A binder at this site on deoxyuridine 5'-triphosphate nucleotidohydrolase faced a mixed chemical surface: phenylalanines and a methionine, spread over strands and loops, lay among lysines and acidic side chains. Covering such a patch means shielding nonpolar groups from water while accommodating the charges beside them.

Target sequence: MPCSEAALQPSPSKRQKGSAVGEPSARLRFTKLSKNACTPSKGSARAAGYDLYSAYDYVIPPMEKAVVKTDIQIALPAGCYGRVAPRSGLAAKHFIDVGAGVIDEDYRGNVGVVLFNFGKETFEVKKGDRIAQLICERIFYPELEEVQALDDTERGEGGFGSTGKN

Starting design, an 83-residue helical minibinder: ETEFEIILRVYQDFFEENGEANQALEALARRYFRRMILAKQAGDEEEEEEILAELLERLEESDNPAFQRFLRRFRRALREAQQ

Computed backbone of the complex, before any changes:
């Protein structure tokens, strides 16, 4: 099983000297919360996200759900949220859906994956199974501003793009 | 067998017969089936009925051929269950 291998710790990569302001910050840091955790992995260098693995066994009957623990704690890169997304093939083969999950940048809890079973058969998750992927997505953190009306950037349809009151 | 059990069964059969189903149909089904699981866990029968009605409306209003094929199969299965 891929997550049960004890990976040799790679030698720390040599830190490049850059400008006085430091290094690129796009790193997804993680730690394992138990011996059951598997290191997140990419299926390829250009994969959208890191595979997430179940830390325990689960049984999900038809039309039920489970929250599957990974026993991974993460630190997302600055300016990103984490999106828990389906891995390819799981829904197609077993009618298992991954609940859309948002992991806030400052979340330090155990990463969980919600699995829904739309199939006719009970679905078993085994420790070490790949159950989802984690994608880091950059976002803005805008301040909220209430206004009485919005400026019209496109007028409504009234034949000629019509005028609205803004 | 309830209407939802019929529509779920028809969806599963449709998907298995067609390999990877139309992505739009799969996305729609995922959305409504998730809601149904949550409604059933809450014991909210009114929400269950609303979810099914909304799903059928979305299927009926669509020009998507896969939606229309799926809807025809559901209606056939429903008629057969009523006999």
């Amino acid at each position: 099983m891929p997550c049960s291998e004890a990976a040799l710790q790679p030698s720390p990569s040599k830190r490049q000297k850059g400008s006085a302001v430091g290094e690129p910050s796009a790193r997804l840091r993680f730690t394992k919360l138990s011996k059951n955790a598997c290191t997140p992995s990419k299926g390829s260098a250009r994969a959208a996200g890191y595979d997430l693995y179940s830390a325990y066994d689960y049984v999900i009957p038809p039309m039920e759900k489970a929250v599957v623990k990974t026993d991974i704690q993460i630190a997302l890169p600055a300016g990103c949220y984490g999106r828990v997304a389906p891995r390819s093939g799981l829904a197609a083969k077993h009618f298992i859906d991954v609940g859309a999950g948002v992991i806030d940048e400052d979340y330090r809890g155990n990463v969980g994956v919600v699995l829904f079973n739309f199939g006719k058969e009970t679905f078993e998750v085994k420790k070490g199974d790949r159950i989802a992927q984690l994608i880091c997505e950059r976002i803005f953190y805008p301040e909220l501003e209430e206004v009485q009306a919005l400026d019209d950037t496109e007028r409504g349809e009234g034949g000629f793009g019509s005028t609205g009151k803004n | 067998e309830t209407e939802f059990e019929i529509i779920l069964r028809v969806y599963q059969d449709f998907f298995e017969e067609n390999g990877e189903a139309n992505q739009a149909l799969e996305a729609l089904a995922r959305r409504y089936f998730r809601r149904m699981i949550l409604a059933k866990q809450a014991g909210d029968e009114e929400e269950e009925e609303e979810i099914l009605a909304e799903l059928l409306e979305r299927l009926e209003e669509s020009d998507n051929p896969a939606f229309q094929r799926f809807l025809r199969r559901f209606r056939r299965a429903l008629r057969e269950a009523q006999q």

None of these binders was made or assayed, and all structures and binding effects were computed. Each variant was built on the running best, initially the starting design.

## Variant 1: Arg34→Lys

After Arg34→Lys, the binder was predicted to hold the target about as tightly as the running best did. Arg34, on binder helix 2, formed a salt bridge with target Asp97 and lay against target Phe116 and Phe118. Lysine lost the Phe118 contact but kept the others, suggesting that either cation could serve here. The substitution was not retained.

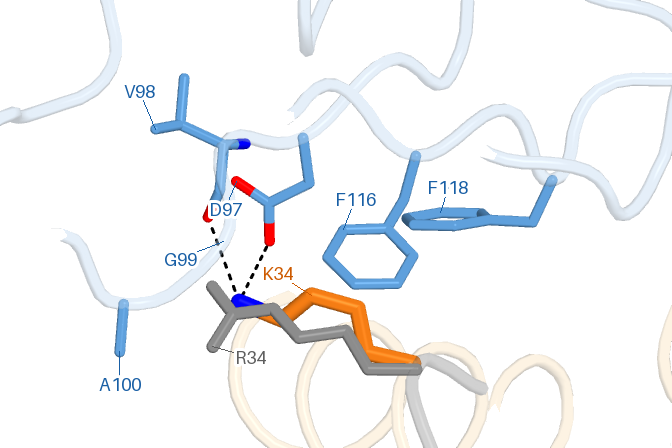
Arg34→Lys, with the old side chain in gray, the new one in orange, and target residues including Asp97, Phe116 and Phe118 in blue. Dashes in these pictures mark polar contacts in a single prediction; the discussion ignores those that don't recur across predictions.

## Variant 2: Phe15→Leu

Phe15→Leu was modelled as an affinity-neutral change. On binder helix 1, phenylalanine touched target Ala92 and Phe95, whereas leucine reached only Phe95. A smaller hydrophobic group apparently covered this loop adequately but offered no advantage, and Phe15 stayed.

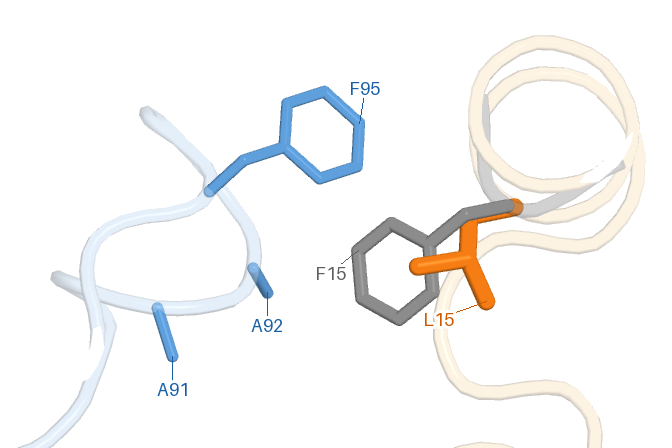
Phe15→Leu beside target Ala91, Ala92 and Phe95.

## Variant 3: Arg34→Tyr

In the predictions, the Arg34→Tyr variant looked like a far worse binder than the running best. It could not be placed reliably on the target, so its contacts were unknown. Removing the positive charge that paired with target Asp97 was a plausible cause, and Arg34 was kept.

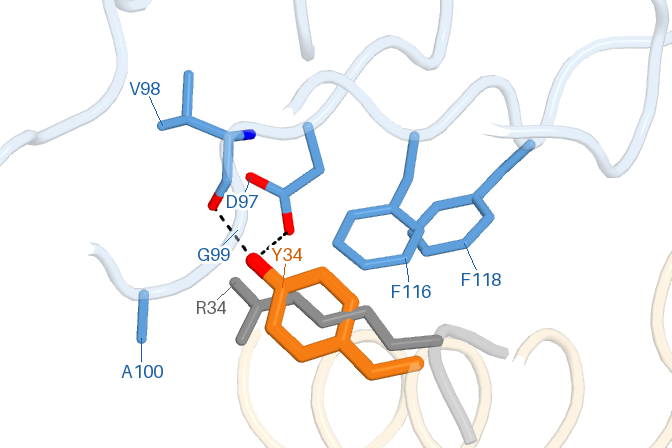
Arg34→Tyr with target Asp97, Phe116 and Phe118.

## Variant 4: Ile37→Val

Computationally, the binder carrying Ile37→Val bound favorably compared with the running best. Ile37, on binder helix 2, rested against target Met63, Glu64, Phe116 and Phe118. Valine kept these partners and added target Lys65, although binder Leu38 lost contact with Phe116 and binder Gln41 drew away from Lys65. Being one carbon smaller, valine may have fitted the target's strands more comfortably. This variant became the running best.

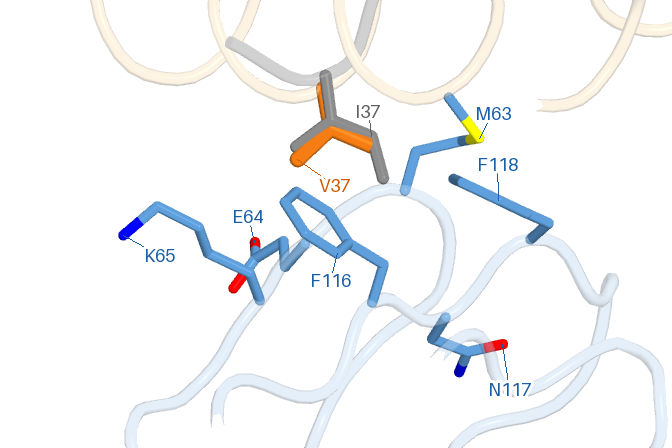
Ile37→Val among target Met63, Glu64, Lys65, Phe116 and Phe118.

## Variant 5: Arg9→Gln and Phe33→Met

With Arg9→Gln and Phe33→Met together, the binder was expected to hold the target more loosely than the running best did. On helix 1, Arg9 had leaned on target Lys120, which glutamine only grazed. On helix 2, Met33 preserved the contact with target Phe118 and reached target Met63, while binder Met36 lost its own contact with Met63. The cost could not be assigned to either substitution, and both were dropped.

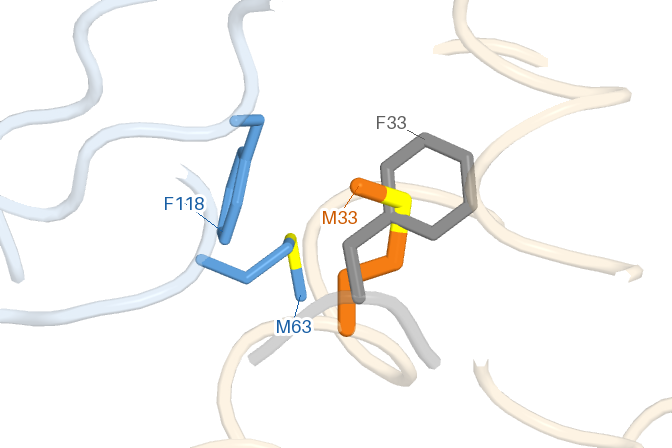
Phe33→Met near target Met63 and Phe118.

## Variant 6: Phe33→Leu

Phe33→Leu was an affinity-reducing change in the modelled complex. Both side chains touched target Phe118, so no lost partner explained the result. Two aromatic rings may have packed together better than a ring and a branched aliphatic group. Phe33 was retained.

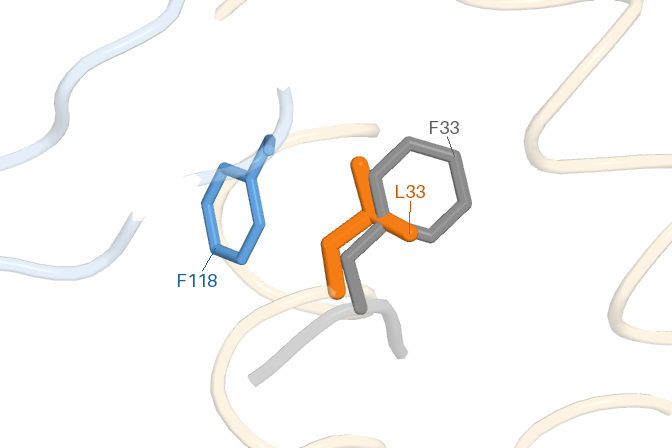
Phe33→Leu next to target Phe118.

## Variant 7: Gln12→Val

The Gln12→Val variant was predicted to be a worse binder than the running best. Gln12, on binder helix 1, contacted target Phe95 and Lys120 and hydrogen-bonded to the backbone of target Phe118. Valine maintained the packing, but its side chain could not form that bond. This loss probably outweighed a regained contact between binder Leu38 and target Phe116, and Gln12 stayed.

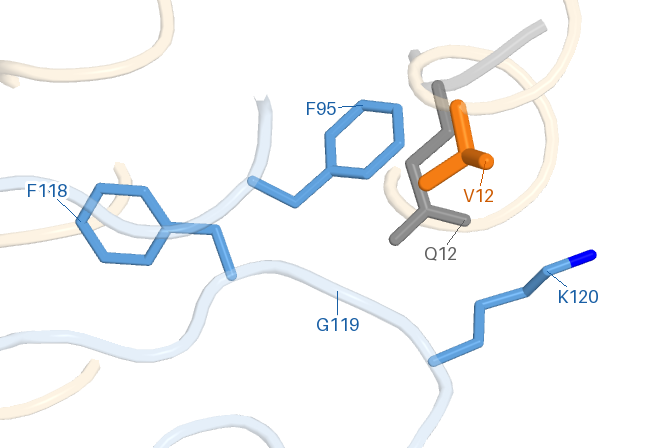
Gln12→Val beside target Phe95, Phe118, Gly119 and Lys120.

## Variant 8: Glu5→His and Arg34→Tyr

In the calculations, the binder carrying Glu5→His and Arg34→Tyr bound unfavorably compared with the running best. Position 5, on helix 1, made no persistent target contact with either side chain. Tyr34 still lay against target Phe116 and Phe118, but it replaced the salt bridge to target Asp97 with a hydrogen bond and lacked the bond that arginine made here to the backbone of target Val98. The result again suggested a preference for positive charge, although the second substitution prevented a clean attribution. Neither was kept.

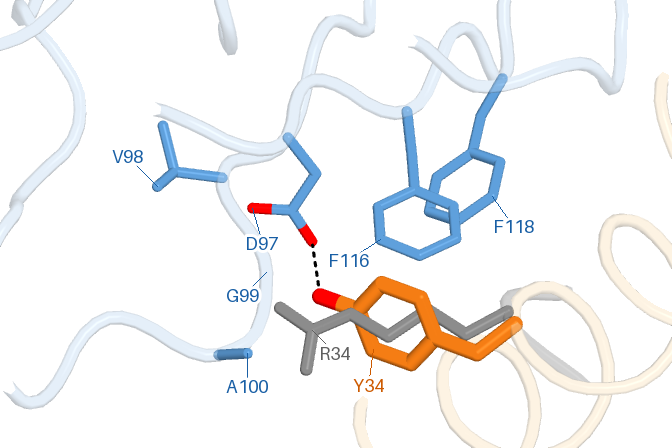
Arg34→Tyr with target Asp97, Val98, Phe116 and Phe118.

## Variant 9: Gln12→Thr

After Gln12→Thr, the binder's predicted hold on the target was looser than that of the running best. Like valine, threonine touched target Phe95 and Lys120 without bonding to the Phe118 backbone. Elsewhere, binder Leu38 and Gln41 gained contacts with target Phe116 and Lys65, while binder Glu16 and Met36 lost theirs with target Phe95 and Met63. Polarity alone seemed insufficient without glutamine's reach, and threonine was not adopted.

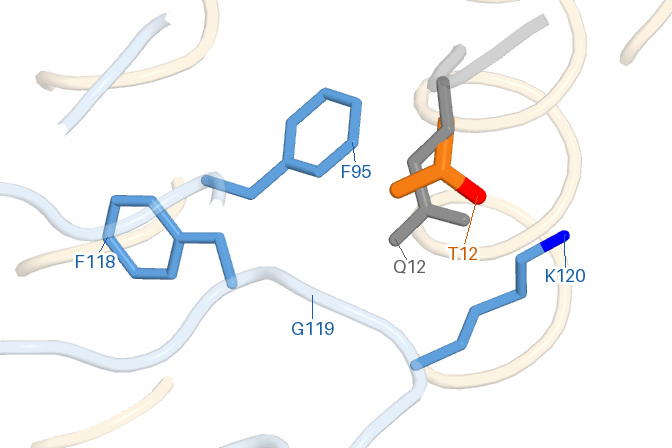
Gln12→Thr near target Phe95, Phe118, Gly119 and Lys120.

## Variant 10: Gln41→Glu and Glu50→Ala

The combination of Gln41→Glu and Glu50→Ala was computed to enhance affinity. Gln41, on binder helix 2, had only brushed target Lys65, whereas the similarly sized but negatively charged glutamate formed a salt bridge with it. Position 50, on helix 3, had no lasting target contact before or after. The new ion pair was the likelier explanation, but this variant alone could not separate the two substitutions. Both entered the running best.

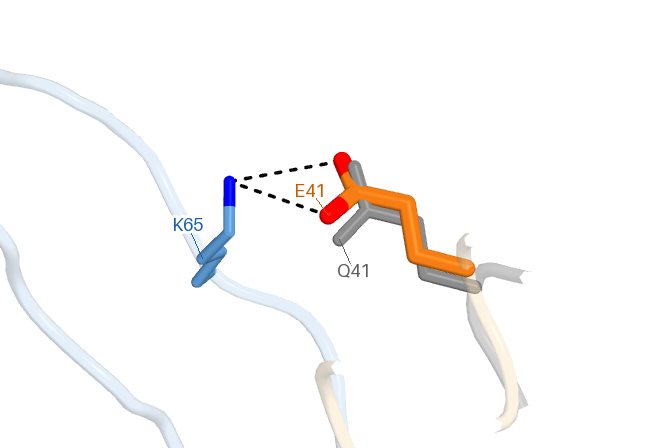
Gln41→Glu next to target Lys65.

## Variant 11: Phe33→Leu

On the updated design, Phe33→Leu gave a worse predicted binder than the running best. Leucine still met target Phe118, but binder Phe4 and Met36 both lost contact with target Met63. The larger ring may therefore have supported neighboring packing as well, and it was kept.

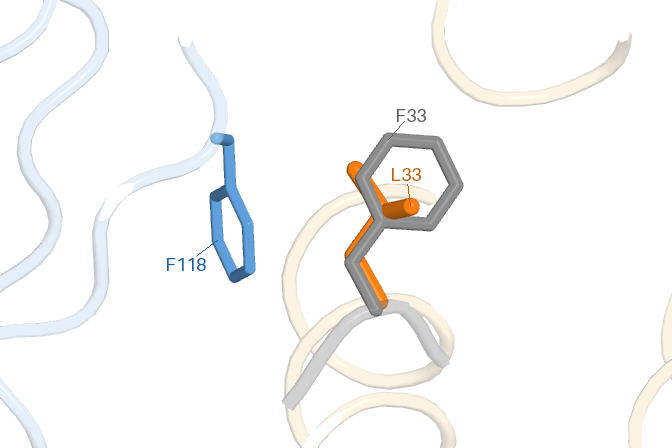
Phe33→Leu beside target Phe118.

## Variant 12: Glu41→Tyr

Computationally, the binder carrying Glu41→Tyr bound far less favorably than the running best. Tyrosine lay against target Glu64 and Lys65 and hydrogen-bonded to Glu64 and the Lys65 backbone, but the salt bridge was gone. Binder Leu38 also gained contact with target Phe116, while binder Met36 left target Met63. The added contacts apparently could not replace the ion pair, and the ring's bulk may have imposed a further cost. Glu41 remained.

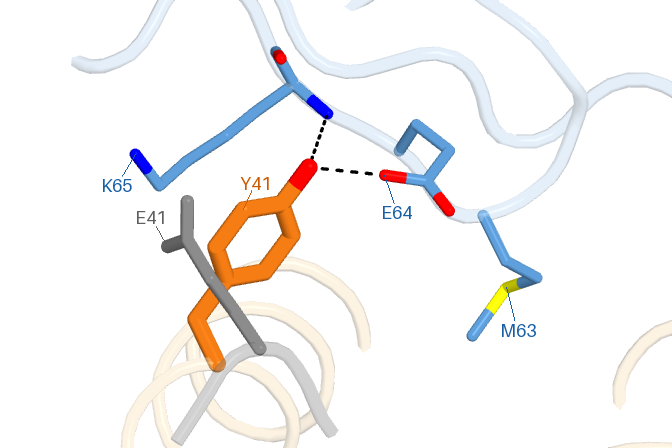
Glu41→Tyr with target Met63, Glu64 and Lys65.

## Variant 13: Leu38→Ala

After Leu38→Ala, the modelled binder held the target more loosely than the running best did. Leu38, on helix 2, had rested against target Lys65, while alanine made no sustained contact. Binder Asp13 also lost its salt bridge to target Lys120, which binder Arg9 now touched. Leucine may have helped by covering the aliphatic stem of Lys65, and it was retained.

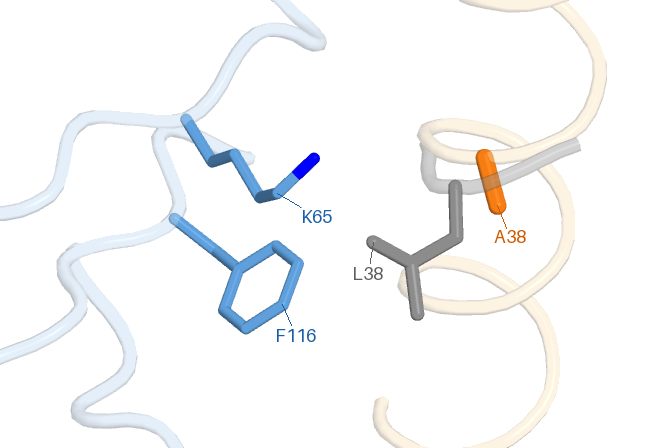
Leu38→Ala near target Lys65 and Phe116.

## Variant 14: Glu41→Gln

Glu41→Gln was predicted to reduce affinity. The salt bridge with target Lys65 gave way to a glancing contact, and binder Tyr11 no longer lay against target Phe95. Because binder Ala50 was still present, this reversal isolated position 41 and supported the inference that its charge contributed to the gain in variant 10. Glu41 was kept.

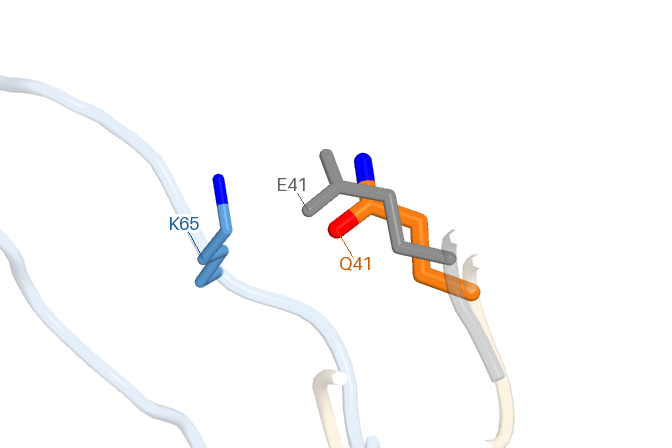
Glu41→Gln beside target Lys65.

## Variant 15: Arg30→Lys

In the predictions, the Arg30→Lys variant looked like a better binder than the running best. Arg30, on binder helix 2, had formed a salt bridge with target Asp97 and touched target Phe118. Lysine preserved both interactions, contacted target His94 and hydrogen-bonded to the backbone of target Lys93. Its compact charged tip may have suited this loop better than arginine's broad guanidinium group. The substitution was carried forward.

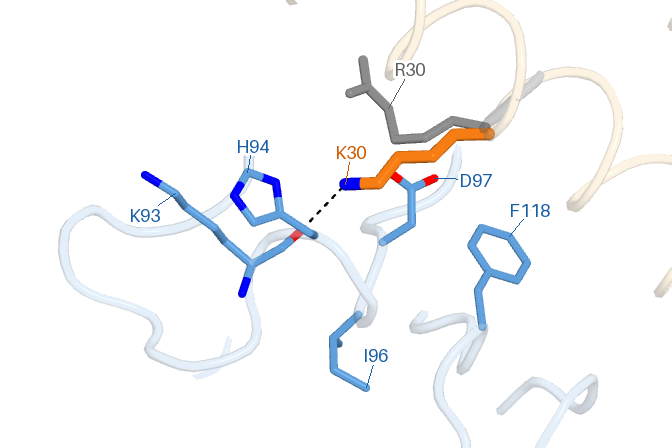
Arg30→Lys among target Lys93, His94, Asp97 and Phe118.

## Final design and target preferences

The best design overall combined Arg30→Lys, Ile37→Val, Gln41→Glu and Glu50→Ala. It was predicted to bind far better than the starting design, and its interface was modelled with confidence.

Final sequence: ETEFEIILRVYQDFFEENGEANQALEALAKRYFRRMVLAKEAGDEEEEEAILAELLERLEESDNPAFQRFLRRFRRALREAQQ

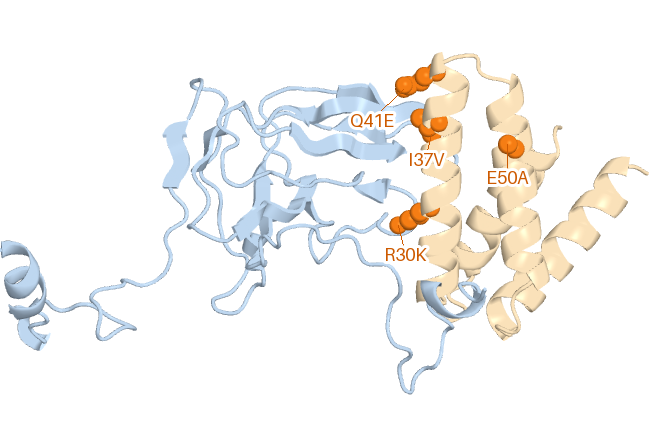
The final complex, with the target in pale blue, the binder in pale orange, and side chains that differ from the start as orange spheres.

The predictions favored nonpolar packing flanked by complementary charges. On binder helix 1, Phe4 and Leu8 covered target Met63, and Tyr11 and Phe15 covered target Phe95, with leucine tolerated at position 15. Binder Gln12 supplied a polar side chain long enough to reach the target backbone. Binder Asp13 and Glu16 paired with target Lys120, although neither was varied.

On binder helix 2, the predictions favored cations facing target Asp97: lysine at position 30, and arginine or lysine at 34. They also favored phenylalanine at 33 against target Phe118, a compact valine at 37, and leucine at 38 with glutamate at 41 around target Lys65. They disfavored short side chains at 12 and 38, leucine at 33, and the neutral replacements tried at 34 and 41, even where tyrosine offered new hydrogen bonds in place of a salt bridge.